The target is Activator of Hsp90 ATPase homologue 1/2-like C-terminal domain-containing protein.

Target sequence: MSTDQTPTAAGSGFSYTLTRTLDAPAARVWQAWTTPDQYAQWAYAVPGSVEMDVRPGGTWKATMRTPDGTEFPLTGSYIEVAEHRALTIGMNVPGRPDPATMTVELAEEGPRNTVITLRQTCDTAEERDGAEQGSGMLLDGLTGFLAGGKQG

Starting minibinder sequence: SEEEKEELDKRIFRILRKLSRAFDKKIKKLLDEKKEKNEEVTEEEKKELMRQLKERLKGYDVPEEFAEFFLFMQWFRFMYFVIKYNREYRESQ

A model of the two together, with the target as the first chain:
């Protein structure tokens, strides 16, 4: 069953949508995504390695570390930034001219609750499945971070 | 040419997808064995899985930057499965 039947300028592809309800106001969720030291705590980056220029066209970088101590630099950019509501993040991929992009949307449903939605379109079903799994892990980390840092 | 570059990249990603699927089977087997023994996945076992992936990747002529990105993406994916398993294990104790 194929979904790749009509090419566009951006290319049709394989998408996922992940939605979670977070027990935090949108401003706290935004802060977790846009404060380097906080991002490193929940997104599995080496402490102190995250740099961010959170504005359209700004860049970011982070160093990830595997269990055997090997470090992997990642870089990318911010494409769209709507404070407390939406963030489109690009990640540079070896061998690709265009970054992989993910959309983060925040919808505050109460003073202590935010629905976060992650979306991404990938070139293949395998890439989509892997990206969805990775984004699920990120959301699990974020959920735990917000619960551990929750203000009373 | 651009067409030749695109075909080379496609070959590289086909190799990487094959490795990814093989590694998924290895992870599933490990988790099944841990479940039968009523054990968690240890930090040493996590390191060994990464070492095995690196060793298998050495058998292919993949440019360094693709290999580094692939290793990170695979580590991220297998941590998802392992963390989920260890959490469920602890909750069942």
């Amino acid at each position: 069953m194929s979904t790749d039947q009509t090419p566009t300028a951006a290319g049709s592809g394989f998408s996922y949508t992940l939605t979670r309800t977070l027990d935090a106001p949108a401003a706290r969720v935004w802060q977790a995504w846009t404060t380097p030291d906080q991002y490193a705590q929940w997104a599995y980056a080496v402490p102190g390695s995250v740099e961010m220029d959170v504005r359209p066209g700004g860049t970011w970088k982070a160093t990830m570390r595997t269990p055997d101590g090997t470090e992997f630099p990642l870089t990318g950019s911010y494409i769209e930034v709507a404070e407390h509501r939406a963030l489109t993040i690009g990640m540079n991929v070896p061998g690709r001219p265009d970054p992989a992009t993910m959309t983060v949307e925040l919808a505050e449903e109460g003073p202590r609750n935010t629905v976060i939605t992650l979306r991404q379109t990938c070139d293949t079903a395998e890439e989509r499945d892997g990206a969805e799994q990775g984004s699920g892990m990120l959301l699990d980390g974020l959920t735990g971070f917000l619960a551990g840092g929750k203000q009373g | 040419s651009e067409e030749e570059k695109e075909e080379l990249d496609k070959r590289i990603f086909r190799i990487l997808r094959k490795l990814s699927r093989a590694f998924d089977k290895k992870i599933k087997k490990l988790l099944d064995e841990k479940k039968e023994k009523n054990e968690e996945v240890t930090e040493e076992e996590k390191k060994e899985l990464m070492r095995q992936l690196k060793e298998r990747l050495k058998g292919y002529d993949v440019p360094e930057e693709f290999a580094e990105f692939f290793l990170f993406m695979q580590w991220f994916r297998f941590m998802y499965f392992v963390i989920k398993y260890n959490r469920e294990y602890r909750e069942s104790q």

Every binding outcome here is calculated from the interface of a predicted structure, and nothing is measured.

What happens when the binder changes lysine 46 to asparagine, phenylalanine 69 to valine and phenylalanine 76 to serine? Lys46 has no lasting contact, Phe69 rests on target Leu74, Met91, Val93 and Pro94, and Phe76 meets target Tyr44, Gly134, Met137 and Leu138.

Prediction: The mutant ranks lower than the start and has no reliable placement. Shrinking two aromatic side chains probably leaves hydrophobic target surface uncovered.

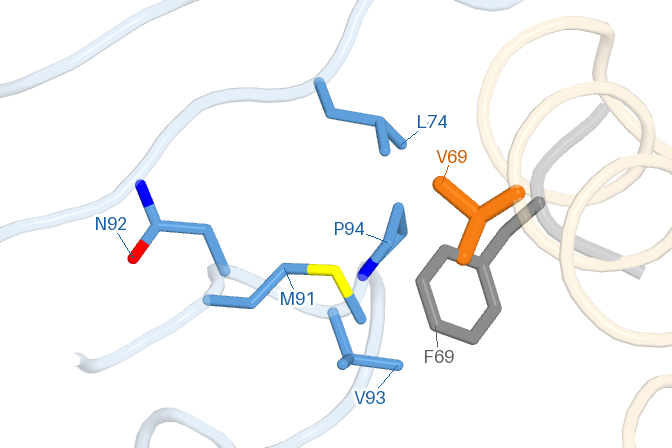
Phenylalanine 69 to valine beside target Leu74, Met91, Val93 and Pro94, with the old side chain gray, the new one orange and target residues blue. Throughout, dashed lines are the polar contacts of just the one model drawn; the text follows the consensus of the predictions, so the two can differ.

How do phenylalanine 72 to histidine and arginine 77 to glutamate fare? Binder Phe72 touches target Met64, Phe72 and Leu74, while Arg77 lies against target Gly130 and hydrogen-bonds to Gln133.

Prediction: Predicted affinity decreases, and the binding geometry is uncertain. A polar ring on a hydrophobic patch, the charge reversal, or both may be responsible.

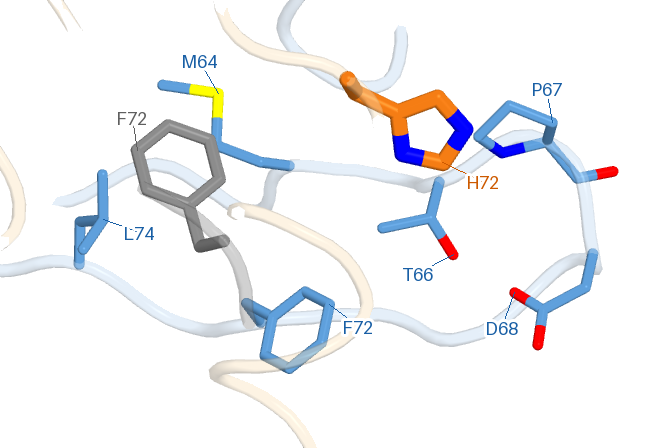
Phenylalanine 72 to histidine, laid onto the earlier pose, near target Met64, Phe72 and Leu74.

What about lysine 46 to leucine, lysine 54 to tyrosine and phenylalanine 69 to alanine? Lys54, in helix 2, forms a salt bridge with target Asp68 and a hydrogen bond with Thr70.

Prediction: The calculation disfavors this mutant and finds no convincing pose. Tyrosine cannot supply the salt bridge, and alanine is probably too small to replace Phe69.

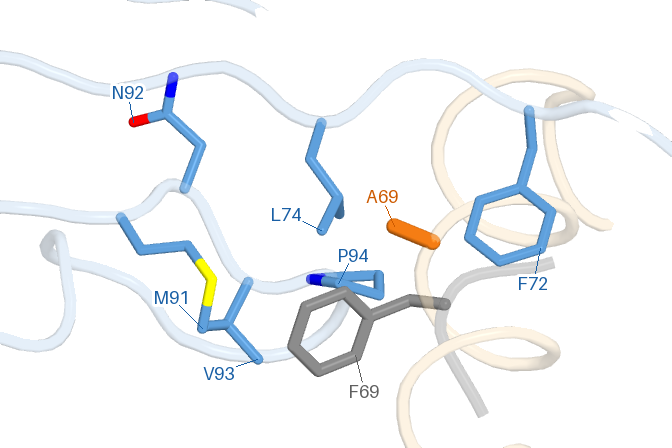
Phenylalanine 69 to alanine near target Leu74, Met91, Val93 and Pro94.

What follows from phenylalanine 72 to isoleucine and tryptophan 75 to asparagine? These rings sit a turn apart on binder helix 3, with Trp75 against target Thr66 and Pro67.

Prediction: The pair is predicted to impair binding. No clear arrangement emerges, perhaps because neither replacement offers a broad, flat face.

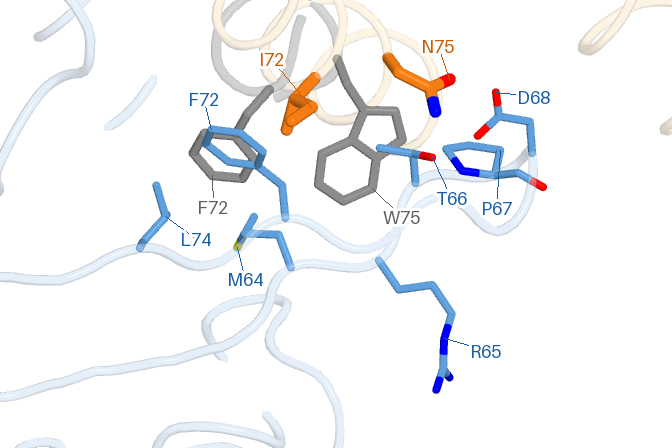
Tryptophan 75 to asparagine and phenylalanine 72 to isoleucine near target Met64, Thr66, Pro67 and Phe72.

How does the binder respond to phenylalanine 13 to glutamate and phenylalanine 69 to leucine? Phe13, in helix 1, touches target Arg96, and Phe69 covers the patch around target Val93.

Prediction: The mutant ranks about level with the start, which is retained. It binds in a different modelled pose, with Glu13 against target Asp68 and Gly69, and Leu69 against target Tyr44, Pro67 and Met137. The tie therefore says little about leucine on the original patch.

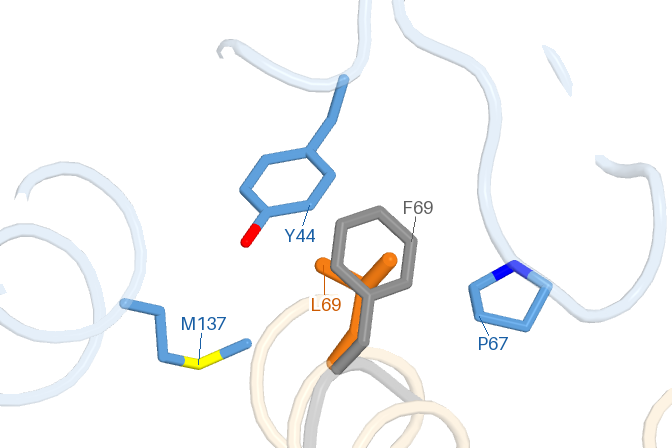
Phenylalanine 69 to leucine, with the old binder laid onto the new pose, near target Tyr44, Pro67 and Met137.

What comes of lysine 46 to arginine, glutamate 68 to histidine and arginine 77 to lysine? Glu68 leans on target Phe72, and Arg77 bonds to target Gln133.

Prediction: Predicted affinity is essentially unchanged, so the start stays. His68 still meets target Phe72, while Lys77 only grazes target Gln133. That hydrogen bond may be dispensable when a long, positive side chain remains.

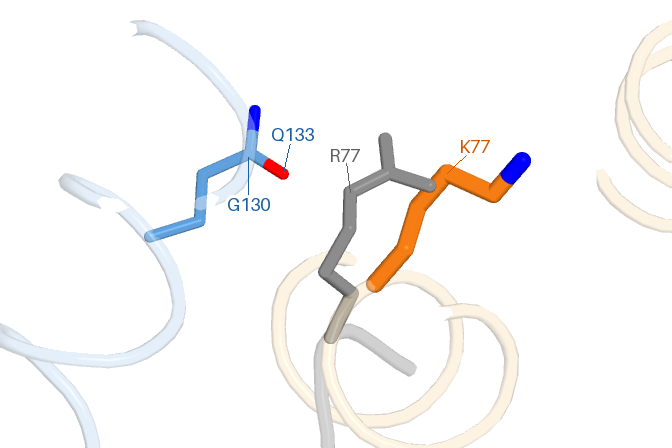
Arginine 77 to lysine near target Gly130 and Gln133.

What do phenylalanine 81 to glutamine and isoleucine 83 to asparagine do? In helix 3, Phe81 rests on target Gln133 and Ile83 just brushes target Met137.

Prediction: They are predicted to improve binding greatly, making this the best design so far, and both edits carry forward. Gln81 adds a hydrogen bond to target Gln133, while Asn83 remains marginal. Pairing two amides plausibly suits this polar spot, though neither edit is tested alone.

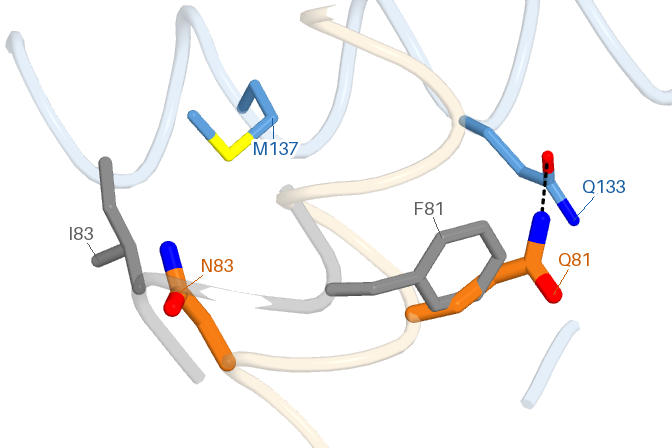
Phenylalanine 81 to glutamine and isoleucine 83 to asparagine near target Gln133 and Met137.

On this background, what about aspartate 9 to glutamate, glutamate 68 to aspartate and tryptophan 75 to phenylalanine? The two acids make only glancing contacts, whereas Trp75 spans target Tyr44, Thr66, Pro67, Asp68 and Met137.

Prediction: This mutant ranks lower. Glu9 reaches target Gly95 and binder Asp68 meets target Phe72, but Phe75 loses target Asp68 and Met137. The smaller ring may cover too little.

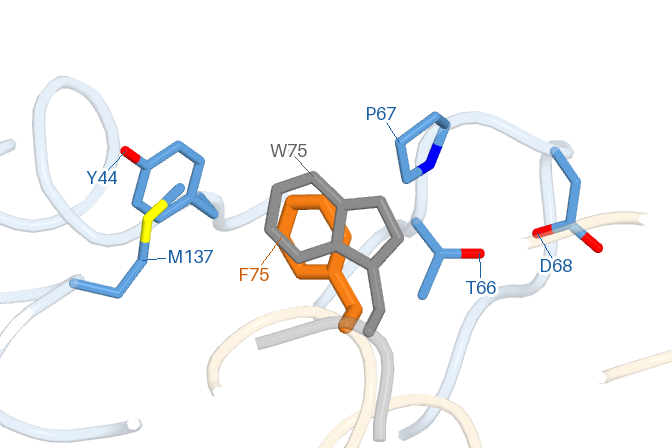
Tryptophan 75 to phenylalanine near target Tyr44, Thr66, Pro67, Asp68 and Met137.

How do arginine 17 to proline, tryptophan 75 to tyrosine and arginine 87 to asparagine compare? Besides the broad Trp75 contact, Arg17 skims target Glu126 and Arg87 forms a salt bridge with target Asp140.

Prediction: Predicted affinity decreases sharply, with no dependable pose. Proline may disrupt helix 1, compounding a smaller ring and a lost charge pair.

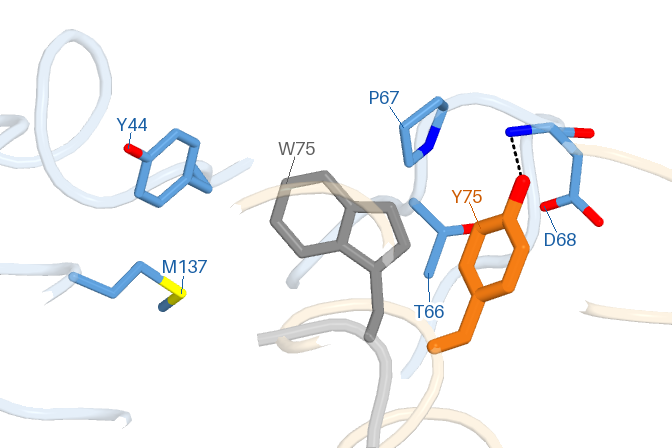
Tryptophan 75 to tyrosine near target Tyr44, Thr66, Pro67 and Met137.

What results from glutamate 65 to aspartate, phenylalanine 69 to glutamine and arginine 77 to leucine? Glu65 and Phe69 both touch target Phe72 and Pro94, and Arg77 meets target Gly130 and Gln133.

Prediction: The calculation strongly disfavors the mutant and cannot place it reliably. A polar amide facing hydrophobic residues and a leucine facing target Gln133 are both likely mismatches.

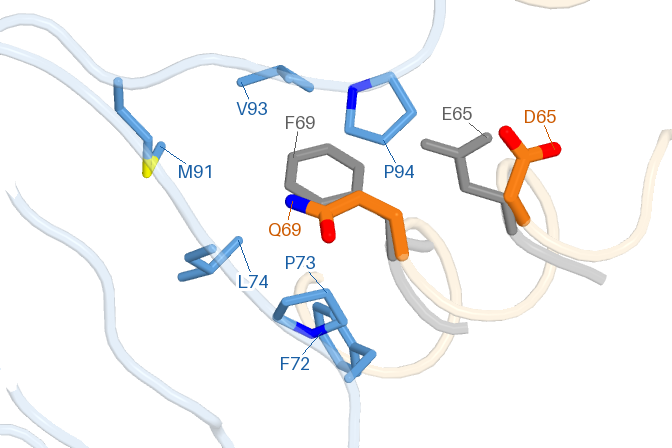
Phenylalanine 69 to glutamine and glutamate 65 to aspartate near target Phe72, Leu74, Met91 and Pro94.

What if phenylalanine 69 to valine accompanies asparagine 83 to arginine? Phe69 covers target Phe72, Leu74, Met91, Val93 and Pro94, while Asn83 hardly reaches target Met137.

Prediction: The edits are predicted to destabilize the complex greatly. Arg83 settles against target Met137, but Val69 keeps only target Phe72 and Pro94, suggesting that valine is too short.

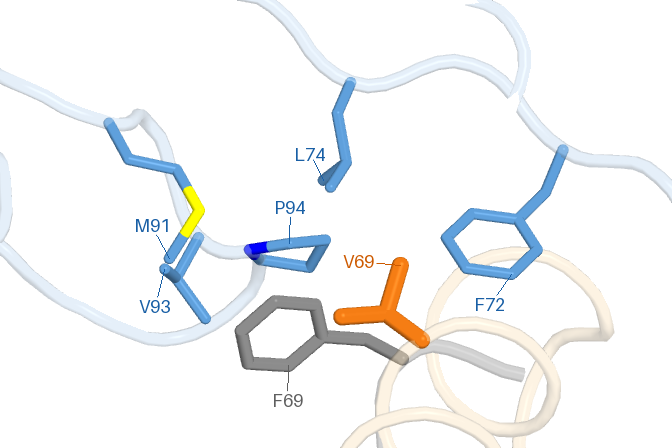
Phenylalanine 69 to valine near target Phe72, Leu74, Met91, Val93 and Pro94.

Where do tryptophan 75 to tyrosine and tyrosine 80 to leucine leave the binder? Both original rings touch target Met137, and Tyr80 also lies along target Gln133 and Gly136.

Prediction: It ranks far lower, and its position is uncertain. Reduced aromatic coverage around target Met137 is a plausible cause.

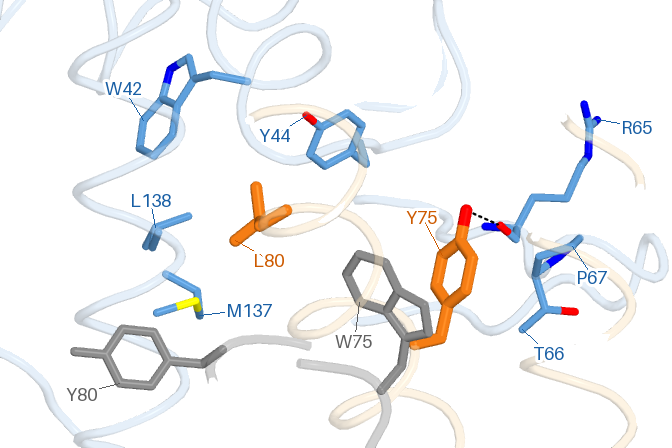
Tryptophan 75 to tyrosine and tyrosine 80 to leucine near target Tyr44, Pro67 and Met137.

What is the effect of phenylalanine 13 to proline, arginine 21 to tryptophan and glutamate 65 to lysine? Phe13 now touches target Gly95, Arg21 forms a salt bridge with target Glu126, and Glu65 meets target Phe72 and Pro94.

Prediction: These edits are predicted to impair binding severely. Pro13 loses steady contact, Trp21 touches target Glu126 without pairing charges, and Lys65 keeps only target Pro94. Helix strain and the missing salt bridge may both contribute.

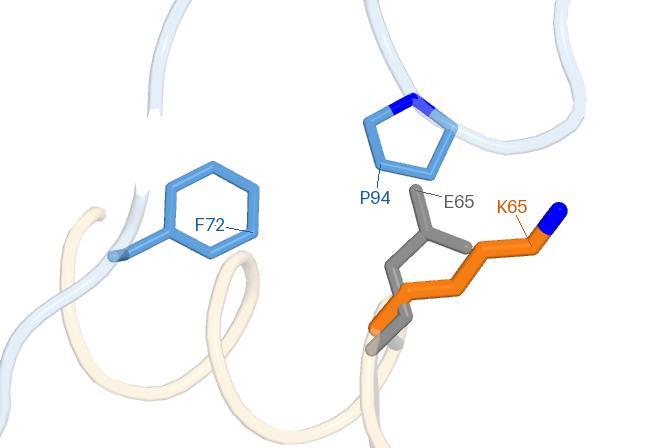
Glutamate 65 to lysine near target Phe72 and Pro94.

How about aspartate 9 to isoleucine, arginine 77 to glycine and lysine 84 to histidine? Asp9 brushes target Gly95, Arg77 engages target Gly130 and Gln133, and Lys84 has no regular partner.

Prediction: There is a large decrease in predicted affinity. Ile9 rests on target Gly95, but Gly77 scarcely reaches target Gln133. Glycine removes the side chain and may also loosen helix 3.

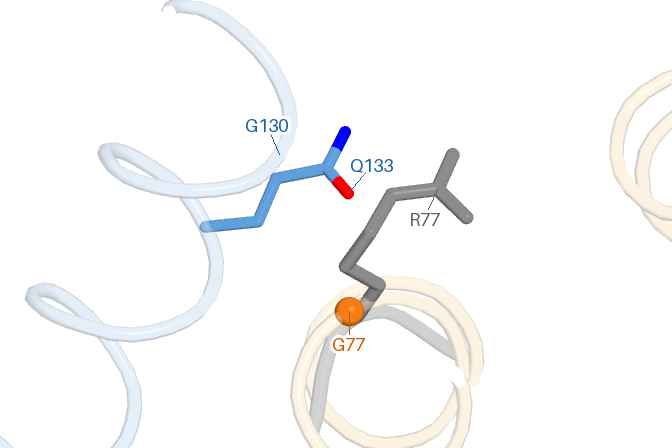
Arginine 77 to glycine near target Gly130 and Gln133.

What happens with arginine 11 to lysine, glutamate 68 to aspartate and tryptophan 75 to phenylalanine? Arg11 has no lasting contact, Glu68 skims target Thr70, Glu71 and Phe72, and Trp75 stretches from target Pro67 to Met137.

Prediction: The mutant is disfavored by the calculation. Phe75 retains only target Thr66 and Pro67. Ring size again looks relevant, although both Phe75 mutants also shorten binder residue 68.

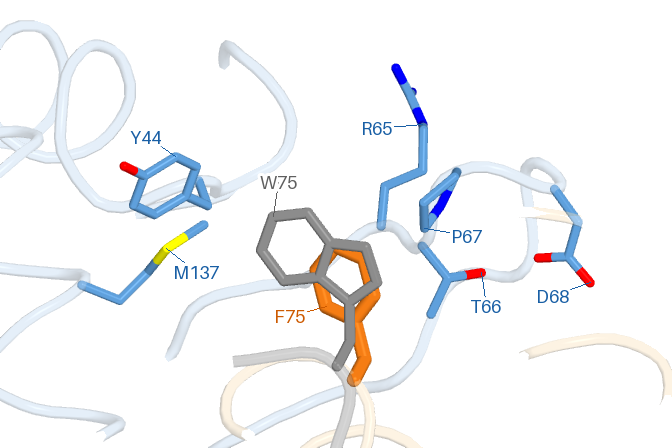
Tryptophan 75 to phenylalanine near target Tyr44, Thr66, Pro67 and Met137.

What do arginine 17 to glutamate and lysine 84 to glutamate change? Arg17 only grazes target Glu126, and Lys84 makes no steady contact.

Prediction: The complex is predicted to be strongly destabilized. Glu17 sits near target Glu126 and Glu84 near target Asp140, so repulsion is the likely reason. Charge can matter even where contact is minimal.

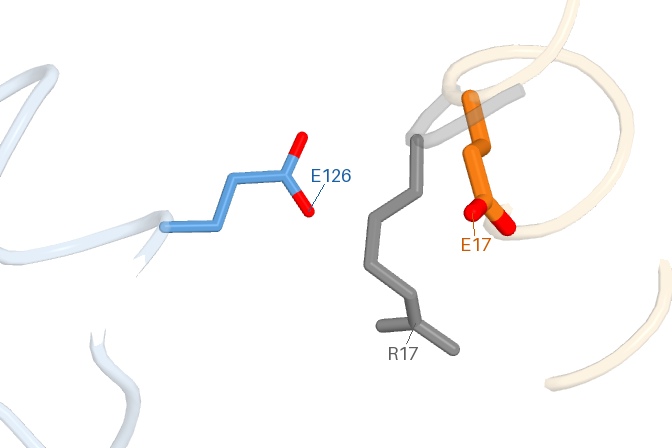
Arginine 17 to glutamate near target Glu126.

How do aspartate 9 to leucine, glutamate 64 to lysine and phenylalanine 76 to leucine fare? Asp9 brushes target Gly95, Glu64 has no regular partner, and Phe76 meets target Tyr44, Thr66, Met137 and Leu138.

Prediction: Predicted affinity increases, and all three edits are kept. Leu76 retains target Tyr44 and Met137, binder Phe72 gains target Tyr44 and Phe72, and Leu9 and Lys64 add no contacts. Leucine may let the neighboring ring settle, or removing two acids may suit the target's acidic patches. The contacts alone do not decide this.

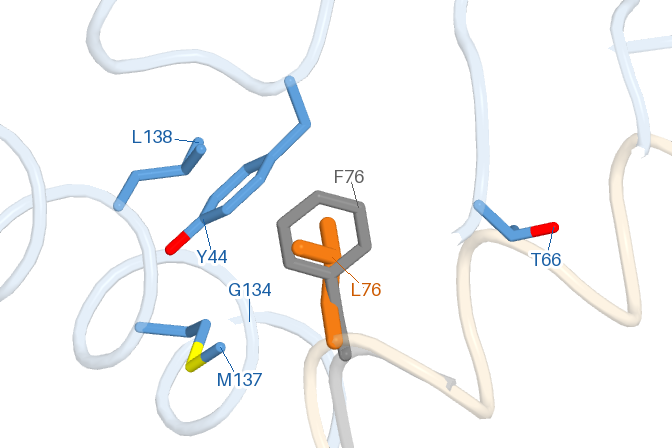
Phenylalanine 76 to leucine near target Tyr44, Thr66, Met137 and Leu138.

This mutant is the best overall and ranks far higher than the start, carrying Leu9, Lys64, Leu76, Gln81 and Asn83.

Final sequence: SEEEKEELLKRIFRILRKLSRAFDKKIKKLLDEKKEKNEEVTEEEKKELMRQLKERLKGYDVPKEFAEFFLFMQWLRFMYQVNKYNREYRESQ

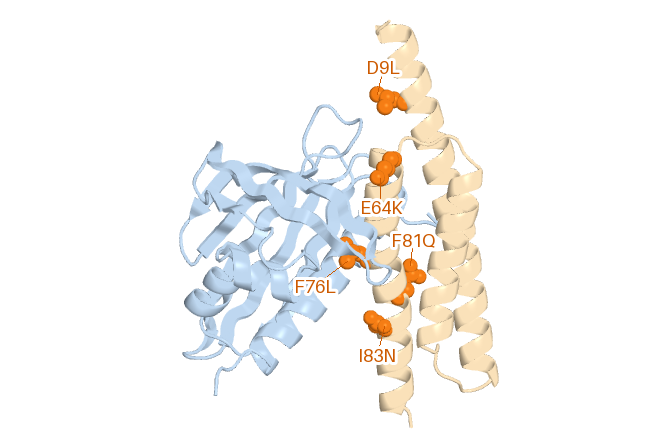
The final complex, with the target pale blue, the binder pale orange and side chains that differ from the start as orange spheres.

What does this target want from a binder?

The predictions favor a hydrophobic face on helix 3: Phe69 on target Leu74, Met91, Val93 and Pro94, binder Phe72 by target Met64, Trp75 over target Thr66 and Pro67, and Tyr80 along target Met137. Leucine suffices at 76. Around that face, they favor a long, positive side chain at 77 and glutamine at 81 beside target Gln133, with Arg21, Lys54 and Arg87 pairing with target Glu126, Asp68 and Asp140, respectively.

They disfavor mutants with small or polar residues at binder position 69, smaller side chains at 72 or 75, proline or glycine within the helices, or acids facing the target's acids. Because every mutant combines edits, these preferences for single positions remain inferences.